A nanobody against an archaeal helix-turn-helix protein

A surface that mixes hydrocarbon with negative charge asks two things of a binder: it must cover leucines and isoleucines, and it must do so without leaving nearby carboxylates stripped of water and unpaired. That is the problem at this mostly helical site on a helix-turn-helix type 11 domain-containing protein from an unclassified member of Candidatus Nanohaloarchaea. The sequence used may be a single domain of the protein.

Target: MNQILNPTIEKIMDVLLDHPNVGYSKKELAEAAGISRSALYNSWETLEENKIVREKKKYGGTTLYRLNPDSDLVNHLGKIIDSEITAEKKEIEA

Starting nanobody: QVQLAESGGGLVQAGGSLRLSCAASGRRSRLDAMGWFRQAPGKERDFVAGIITIFENEYYADSVKGRFTITRDNYKNTLYLQMDSLKPEDTAVYYCKGLSLNLRSGRLTDVWGQGTLVTVSS

The predicted pose of the binder on its target:
Amino acid sequence: MNQILNPTIEKIMDVLLDHPNVGYSKKELAEAAGISRSALYNSWETLEENKIVREKKKYGGTTLYRLNPDSDLVNHLGKIIDSEITAEKKEIEA
Amino acid sequence: QVQLAESGGGLVQAGGSLRLSCAASGRRSRLDAMGWFRQAPGKERDFVAGIITIFENEYYADSVKGRFTITRDNYKNTLYLQMDSLKPEDTAVYYCKGLSLNLRSGRLTDVWGQGTLVTVSS
């Protein structure tokens, strides 16, 4: 996780994690993350290599991308959160 | 930082329904999970229901399963708790809780609302 995270990637991931079912063009994702389009493009290979994004829909000449819920990285984040909620539930029932 | 504000509490007869709302606000308002807890007088705070943003997994305490429904409005970053078939033992102050995961450290940070009172009369 820390080897791929830089401030730009963190901003992109904040958008994707907050809106996991929303599809973005690259332009829209840069705008939502508050970064330049150049910064997004420079980060794109990292996002793809770590399978953080996936194609949601092609519409004309534009591809929409979303958070990839099946990536190992996203699943790891989800497991951390799930473990906390499960522990909170089990503490009450024990 | 993130602030949570509950609403929708009140007095209701047994068998009735209420819908609680929890609005999240603040500049860094990404919440990776949200949930409801309740505290009856003289008792410890108990888990009621929770939801994970990424996978939308829903969790319920056994005592409320089938009667309560947790939902989240991603657009408004608002959490809801629909409470049906209410019983006097559901009487408590209901608190909204948010969890935020720090991507760099892996640390979870929580935030609590101020609570909203639900009273279920027999």

All structures and effects described here come from computational prediction, assessed at the interface, and none is measured. Residues are numbered sequentially along each chain, not by an antibody scheme. The nanobody meets the target through its three binding loops, CDR1 to CDR3, and part of its framework. Each candidate is built on the best design so far, the incumbent, and compared with it.

The first candidate, p.Arg30Lys in CDR1, is predicted to be strongly deleterious. The binder's Arg30 forms a salt bridge with target Asp14 and lies against Leu17 and Asp18, whereas with lysine the complex cannot be modelled reliably. Since the charge is preserved, the likely loss is arginine's reach and its flat guanidinium group, which offers several hydrogen bond donors.

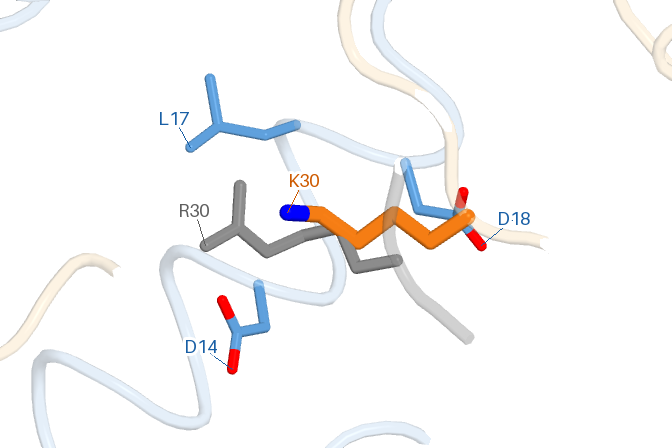
The p.Arg30Lys replacement beside target Asp14, Leu17 and Asp18, with the old side chain in gray, the new one in orange and target residues in blue. Dashes in these pictures mark polar contacts in a single prediction; the text counts only contacts that most of the models share.

The pair p.Asp32Arg/p.Leu101Arg is also predicted to be strongly deleterious. In the incumbent, Asp32 of CDR1 touches target Ile81, and Leu101 of CDR3 covers target Leu77 and Ile81. The candidate has no dependable binding arrangement. Two large cations are plausibly a poor match for this hydrocarbon patch, though their effects cannot be separated.

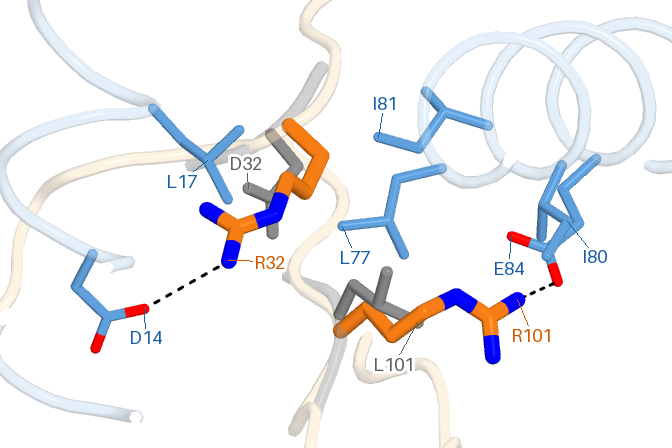
The p.Asp32Arg/p.Leu101Arg replacements near target Leu17, Leu77, Ile80 and Ile81.

For p.Phe55Trp/p.Arg104Ser, the predicted effect is neutral. In CDR2, tryptophan keeps phenylalanine's contacts with target Asn75 and Gly78 but loses Val74. In CDR3, Arg104 has a salt bridge to target Glu10 and a backbone hydrogen bond to Asn2, while serine makes only a hydrogen bond to Glu10. That salt bridge seems dispensable, unless the tryptophan offsets its loss.

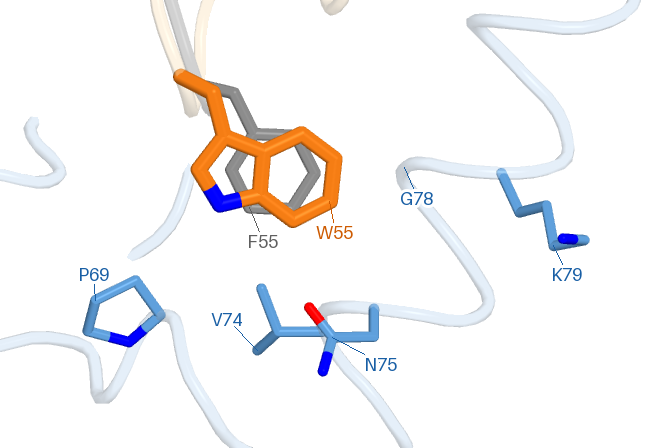
The p.Phe55Trp replacement with target Val74, Asn75, Gly78 and Lys79.

Next comes p.Arg30Asn/p.Arg104His, predicted to be severely deleterious. The old arginines pair with target Asp14 and Glu10 respectively, and without them the nanobody's placement becomes uncertain. The lysine result makes position 30 the main suspect, but histidine may contribute too.

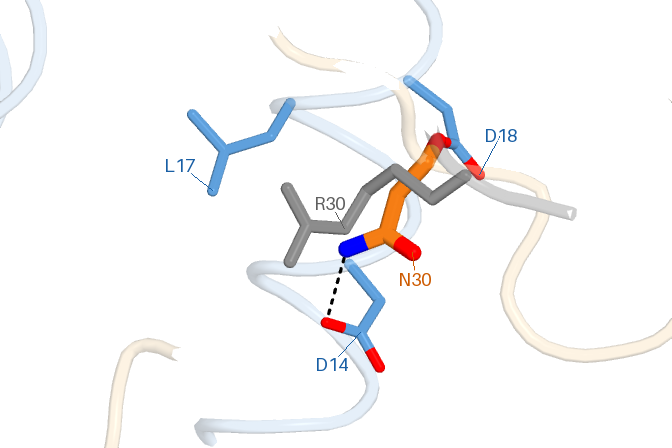
The p.Arg30Asn replacement with target Asp14, Leu17 and Asp18.

The single replacement p.Phe55Tyr is predicted to be neutral. The binder's ring still rests on target Gly78, and its nonpolar contacts with Val74 and Asn75 give way to hydrogen bonds with the Val74 backbone and with Asn75. These bonds may only repay the cost of taking polar groups out of water.

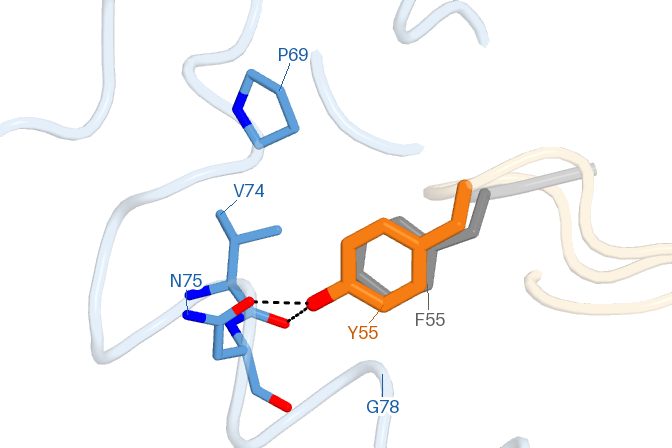
The p.Phe55Tyr replacement with target Pro69, Val74, Asn75 and Gly78.

Further along CDR2, p.Glu56His is predicted to be neutral as well. Both glutamate and histidine hydrogen-bond to Asn21 in a target loop, and a few nonpolar contacts shift elsewhere. An amide can donate or accept a hydrogen bond, which may explain why it tolerates either partner.

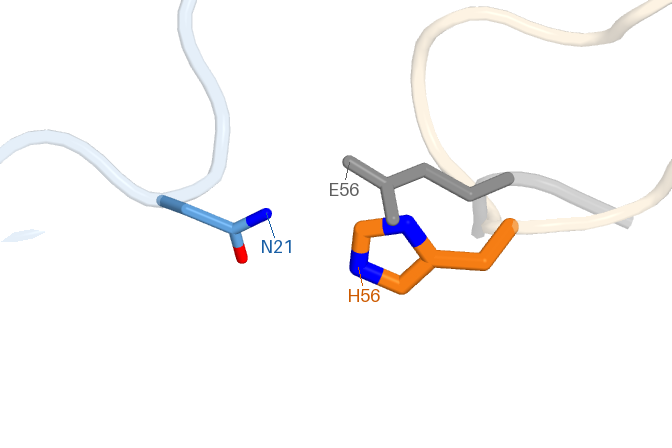
The p.Glu56His replacement beside target Asn21.

With p.Leu108Ile in CDR3, the prediction is again neutral. Leucine touches target Ile80 and Glu84, while isoleucine touches Ile81 and Glu84. Moving the branch point appears to trade one hydrophobic neighbour for an equivalent one. The starting design remains the incumbent.

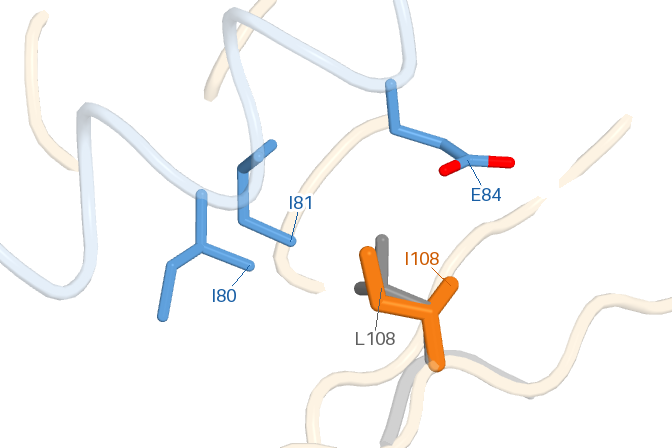
The p.Leu108Ile replacement with target Ile80, Ile81 and Glu84.

The candidate p.Arg30Gln is predicted to be strongly deleterious. No trustworthy complex emerges to replace the arginine's contacts with target Asp14, Leu17 and Asp18. Glutamine can donate hydrogen bonds, but it is shorter and uncharged, so polarity alone does not seem enough.

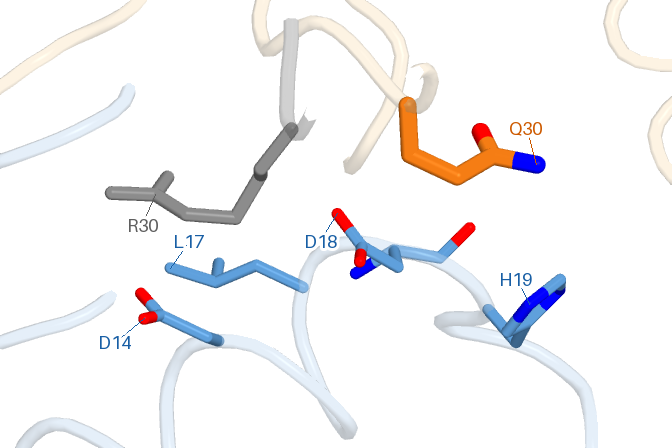
The p.Arg30Gln replacement with target Asp14, Leu17, Asp18 and His19.

The combination p.Phe55Trp/p.Leu99Tyr is predicted to be beneficial and becomes the incumbent. Trp55 again lies against target Asn75 and Gly78, without phenylalanine's Val74 contact. In CDR3, Leu99 only grazes target Glu84 and Ile85, whereas tyrosine lies along Glu84, Ile85 and Glu88 and hydrogen-bonds to Glu88. A ring tipped with a hydroxyl suits this mix of hydrocarbon and carboxylate, although the gain belongs to the pair as tested. The salt bridge from binder Arg72 to target Asp18 is lost along the way.

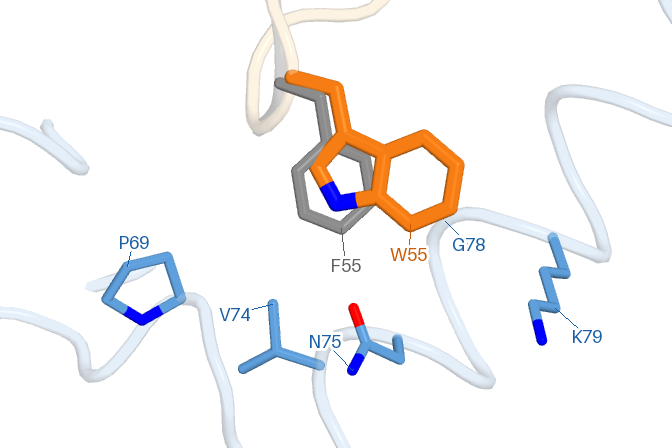
The p.Phe55Trp replacement with target Pro69, Val74, Asn75, Gly78 and Lys79.

On this new incumbent, p.Tyr99Phe is predicted to be deleterious. Without the hydroxyl, the hydrogen bond to target Glu88 disappears, and the ring keeps only Ile85 of its three neighbours. The binder's Arg72 regains its salt bridge without rescuing the design. This comparison isolates the hydroxyl, which probably both pairs with the carboxylate and holds the ring against the helix.

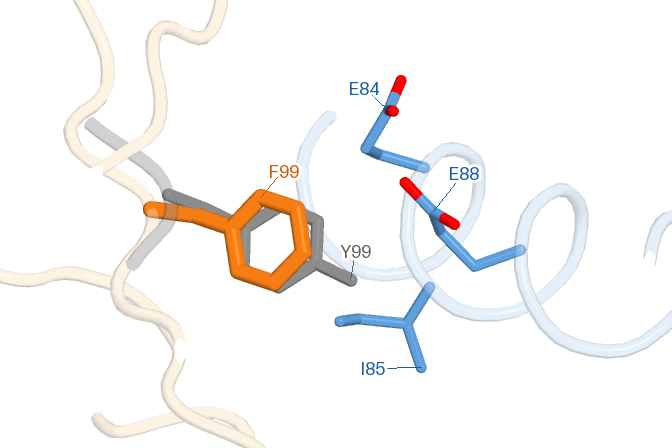
The p.Tyr99Phe replacement with target Glu84, Ile85 and Glu88.

In CDR1, p.Ser29Pro is predicted to be beneficial, and it is carried forward. Neither serine nor proline makes a persistent contact with the target, but the neighbouring binder Arg28 gains a salt bridge to target Asp14. Proline restricts the backbone and may steady the loop just before Arg30, though the contacts do not establish this.

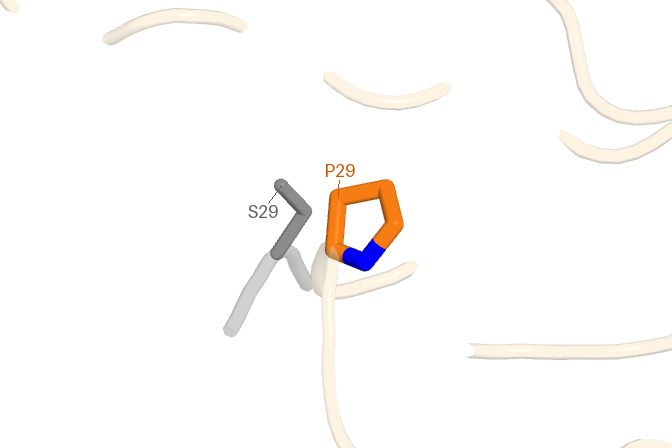
The p.Ser29Pro replacement, with no target residue near enough to be drawn.

A strongly deleterious effect is predicted for p.Tyr99Phe/p.Arg104Tyr. The binder's Phe99 touches only target Glu88 and cannot hydrogen-bond to it. Tyr104 lies against target Leu5 and Glu10 and makes a backbone hydrogen bond to Asn2, but lacks arginine's salt bridge to Glu10 and its hydrogen bond to the Leu5 backbone. The drop exceeds that of Phe99 alone on the previous incumbent, hinting at an added cost from Tyr104. Unlike the serine tried earlier, it leaves Glu10 without a polar bond from this position.

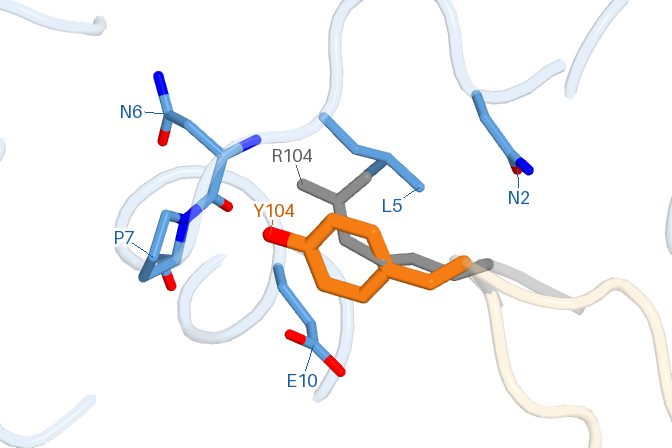
The p.Arg104Tyr replacement with target Asn2, Leu5, Asn6, Pro7 and Glu10.

Back in CDR1, p.Arg30Ile is predicted to be severely deleterious. The arginine's hold on target Asp14, Leu17 and Asp18 gives way to a complex too uncertain to interpret. Isoleucine might suit Leu17 but offers nothing to the aspartates. Taken with lysine and glutamine, this suggests that the position needs length, charge and the guanidinium shape together.

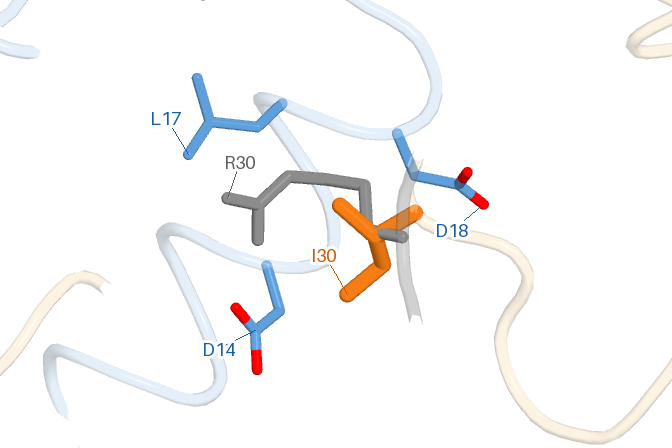
The p.Arg30Ile replacement with target Asp14, Leu17 and Asp18.

The pair p.Asp32Val/p.Thr53Ser is predicted to be deleterious. Valine keeps aspartate's contact with target Ile81, and serine in CDR2 sits against target Pro20, which threonine only brushes. Neither looks harmful locally. However, the side chain of binder Arg30 loses contact with target Leu17 and Asp18, though its backbone gains a hydrogen bond to Asp18, and binder Ile54 also leaves Leu17. Uncovering that leucine may be the cost, but it cannot be assigned to either replacement.

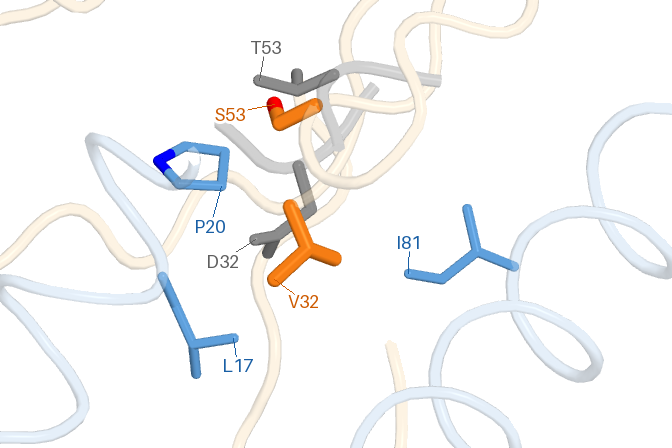
The p.Asp32Val/p.Thr53Ser replacements with target Leu17, Pro20 and Ile81.

In CDR3, p.Gly106Leu is predicted to be beneficial, giving a new incumbent. Glycine hardly reaches target Ile80, while leucine settles against it, and the extra hydrophobic burial is the likely reason. Elsewhere, binder Trp55 gains target Lys79 and binder Leu101 gives up Ile80. The binder's Arg28 also loses its salt bridge to Asp14, so the improved design does not depend on that bridge.

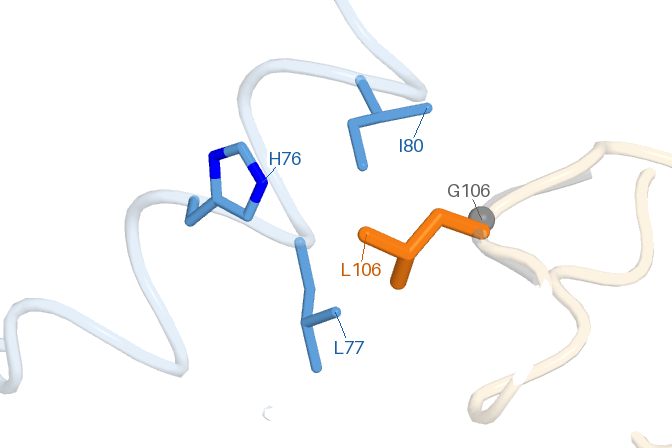
The p.Gly106Leu replacement with target His76, Leu77 and Ile80.

The prediction for p.Thr109Ser, also in CDR3, is neutral, and the incumbent stays. Neither side chain has a lasting target contact, so the missing methyl group probably has little to affect. The bridge between binder Arg28 and target Asp14 returns with no evident benefit.

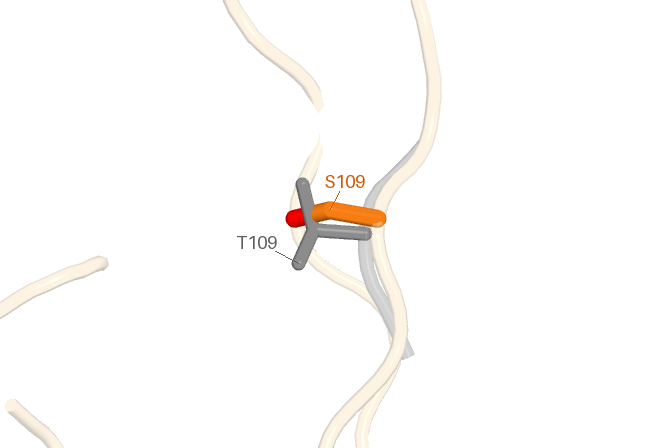
The p.Thr109Ser replacement, with no target residue within drawing range.

The candidate p.Met34Leu/p.Leu108Pro is predicted to be strongly deleterious. Position 34 in CDR1 stays out of steady contact with either residue. In the incumbent, Leu108 spans target Ile80, Ile81 and Glu84, whereas proline retains only Glu84. Losing both isoleucines, perhaps with distortion of CDR3, is a plausible cause, although an effect of Leu34 within the nanobody cannot be excluded.

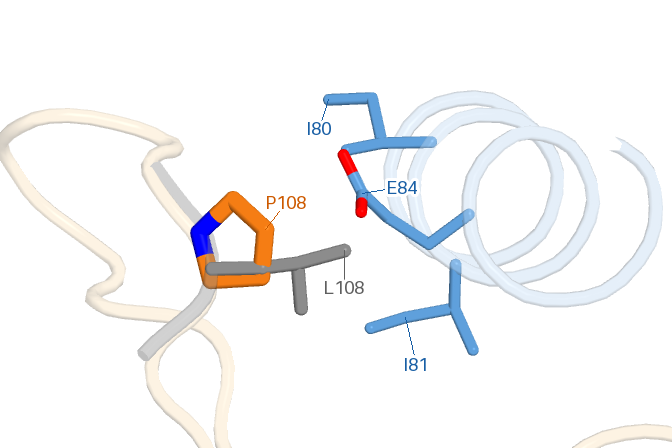
The p.Leu108Pro replacement with target Ile80, Ile81 and Glu84.

The best design overall is p.Ser29Pro/p.Phe55Trp/p.Leu99Tyr/p.Gly106Leu. It is predicted to be far better than the start, with moderate confidence in the modelled interface.

Final nanobody: QVQLAESGGGLVQAGGSLRLSCAASGRRPRLDAMGWFRQAPGKERDFVAGIITIWENEYYADSVKGRFTITRDNYKNTLYLQMDSLKPEDTAVYYCKGYSLNLRSLRLTDVWGQGTLVTVSS

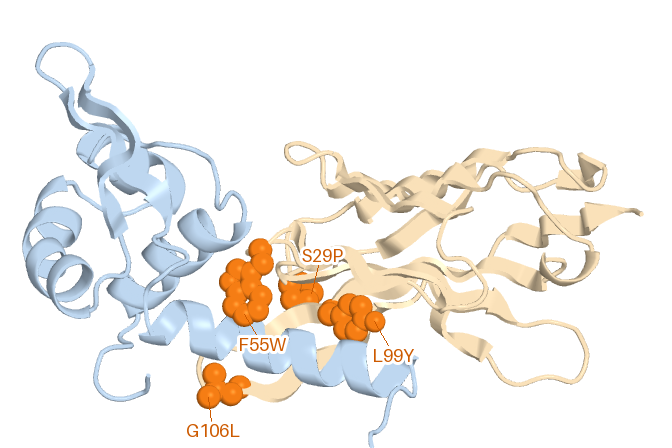
The whole final complex, with the target in pale blue, the binder in pale orange and side chains that differ from the start as orange spheres.

The predictions favor a binder that covers this target's hydrocarbon and meets its carboxylates with well-fitted partners. The clearest preferences are arginine at binder position 30, facing target Asp14, Leu17 and Asp18, and tyrosine at 99, hydrogen-bonded to target Glu88. Aliphatic side chains at 101, 103, 106 and 108 cover target Leu17, Leu77, Ile80 and Ile81, with leucine preferred to glycine at 106 and either leucine or isoleucine acceptable at 108. Proline at 29 helps without touching the target.

There is more freedom at binder position 55, where different aromatic rings fit over target Gly78, and at 56, where glutamate or histidine can hydrogen-bond to target Asn21. Position 104 appears to need a polar partner for target Glu10, though not necessarily a charged one. The binder's Phe47, Ile52, Ile54 and Tyr59 add further cover, and its Lys97 pairs with target Glu88, but these positions are untested.

The predictions argue against replacing the binder's Arg30, even with lysine, and against removing the hydroxyl of its Tyr99. On the weaker evidence of paired replacements, they also disfavor arginines at 32 and 101, tyrosine at 104, proline at 108 and changes that uncover target Leu17. An added hydrogen bond or salt bridge is not in itself a sign of stronger predicted binding.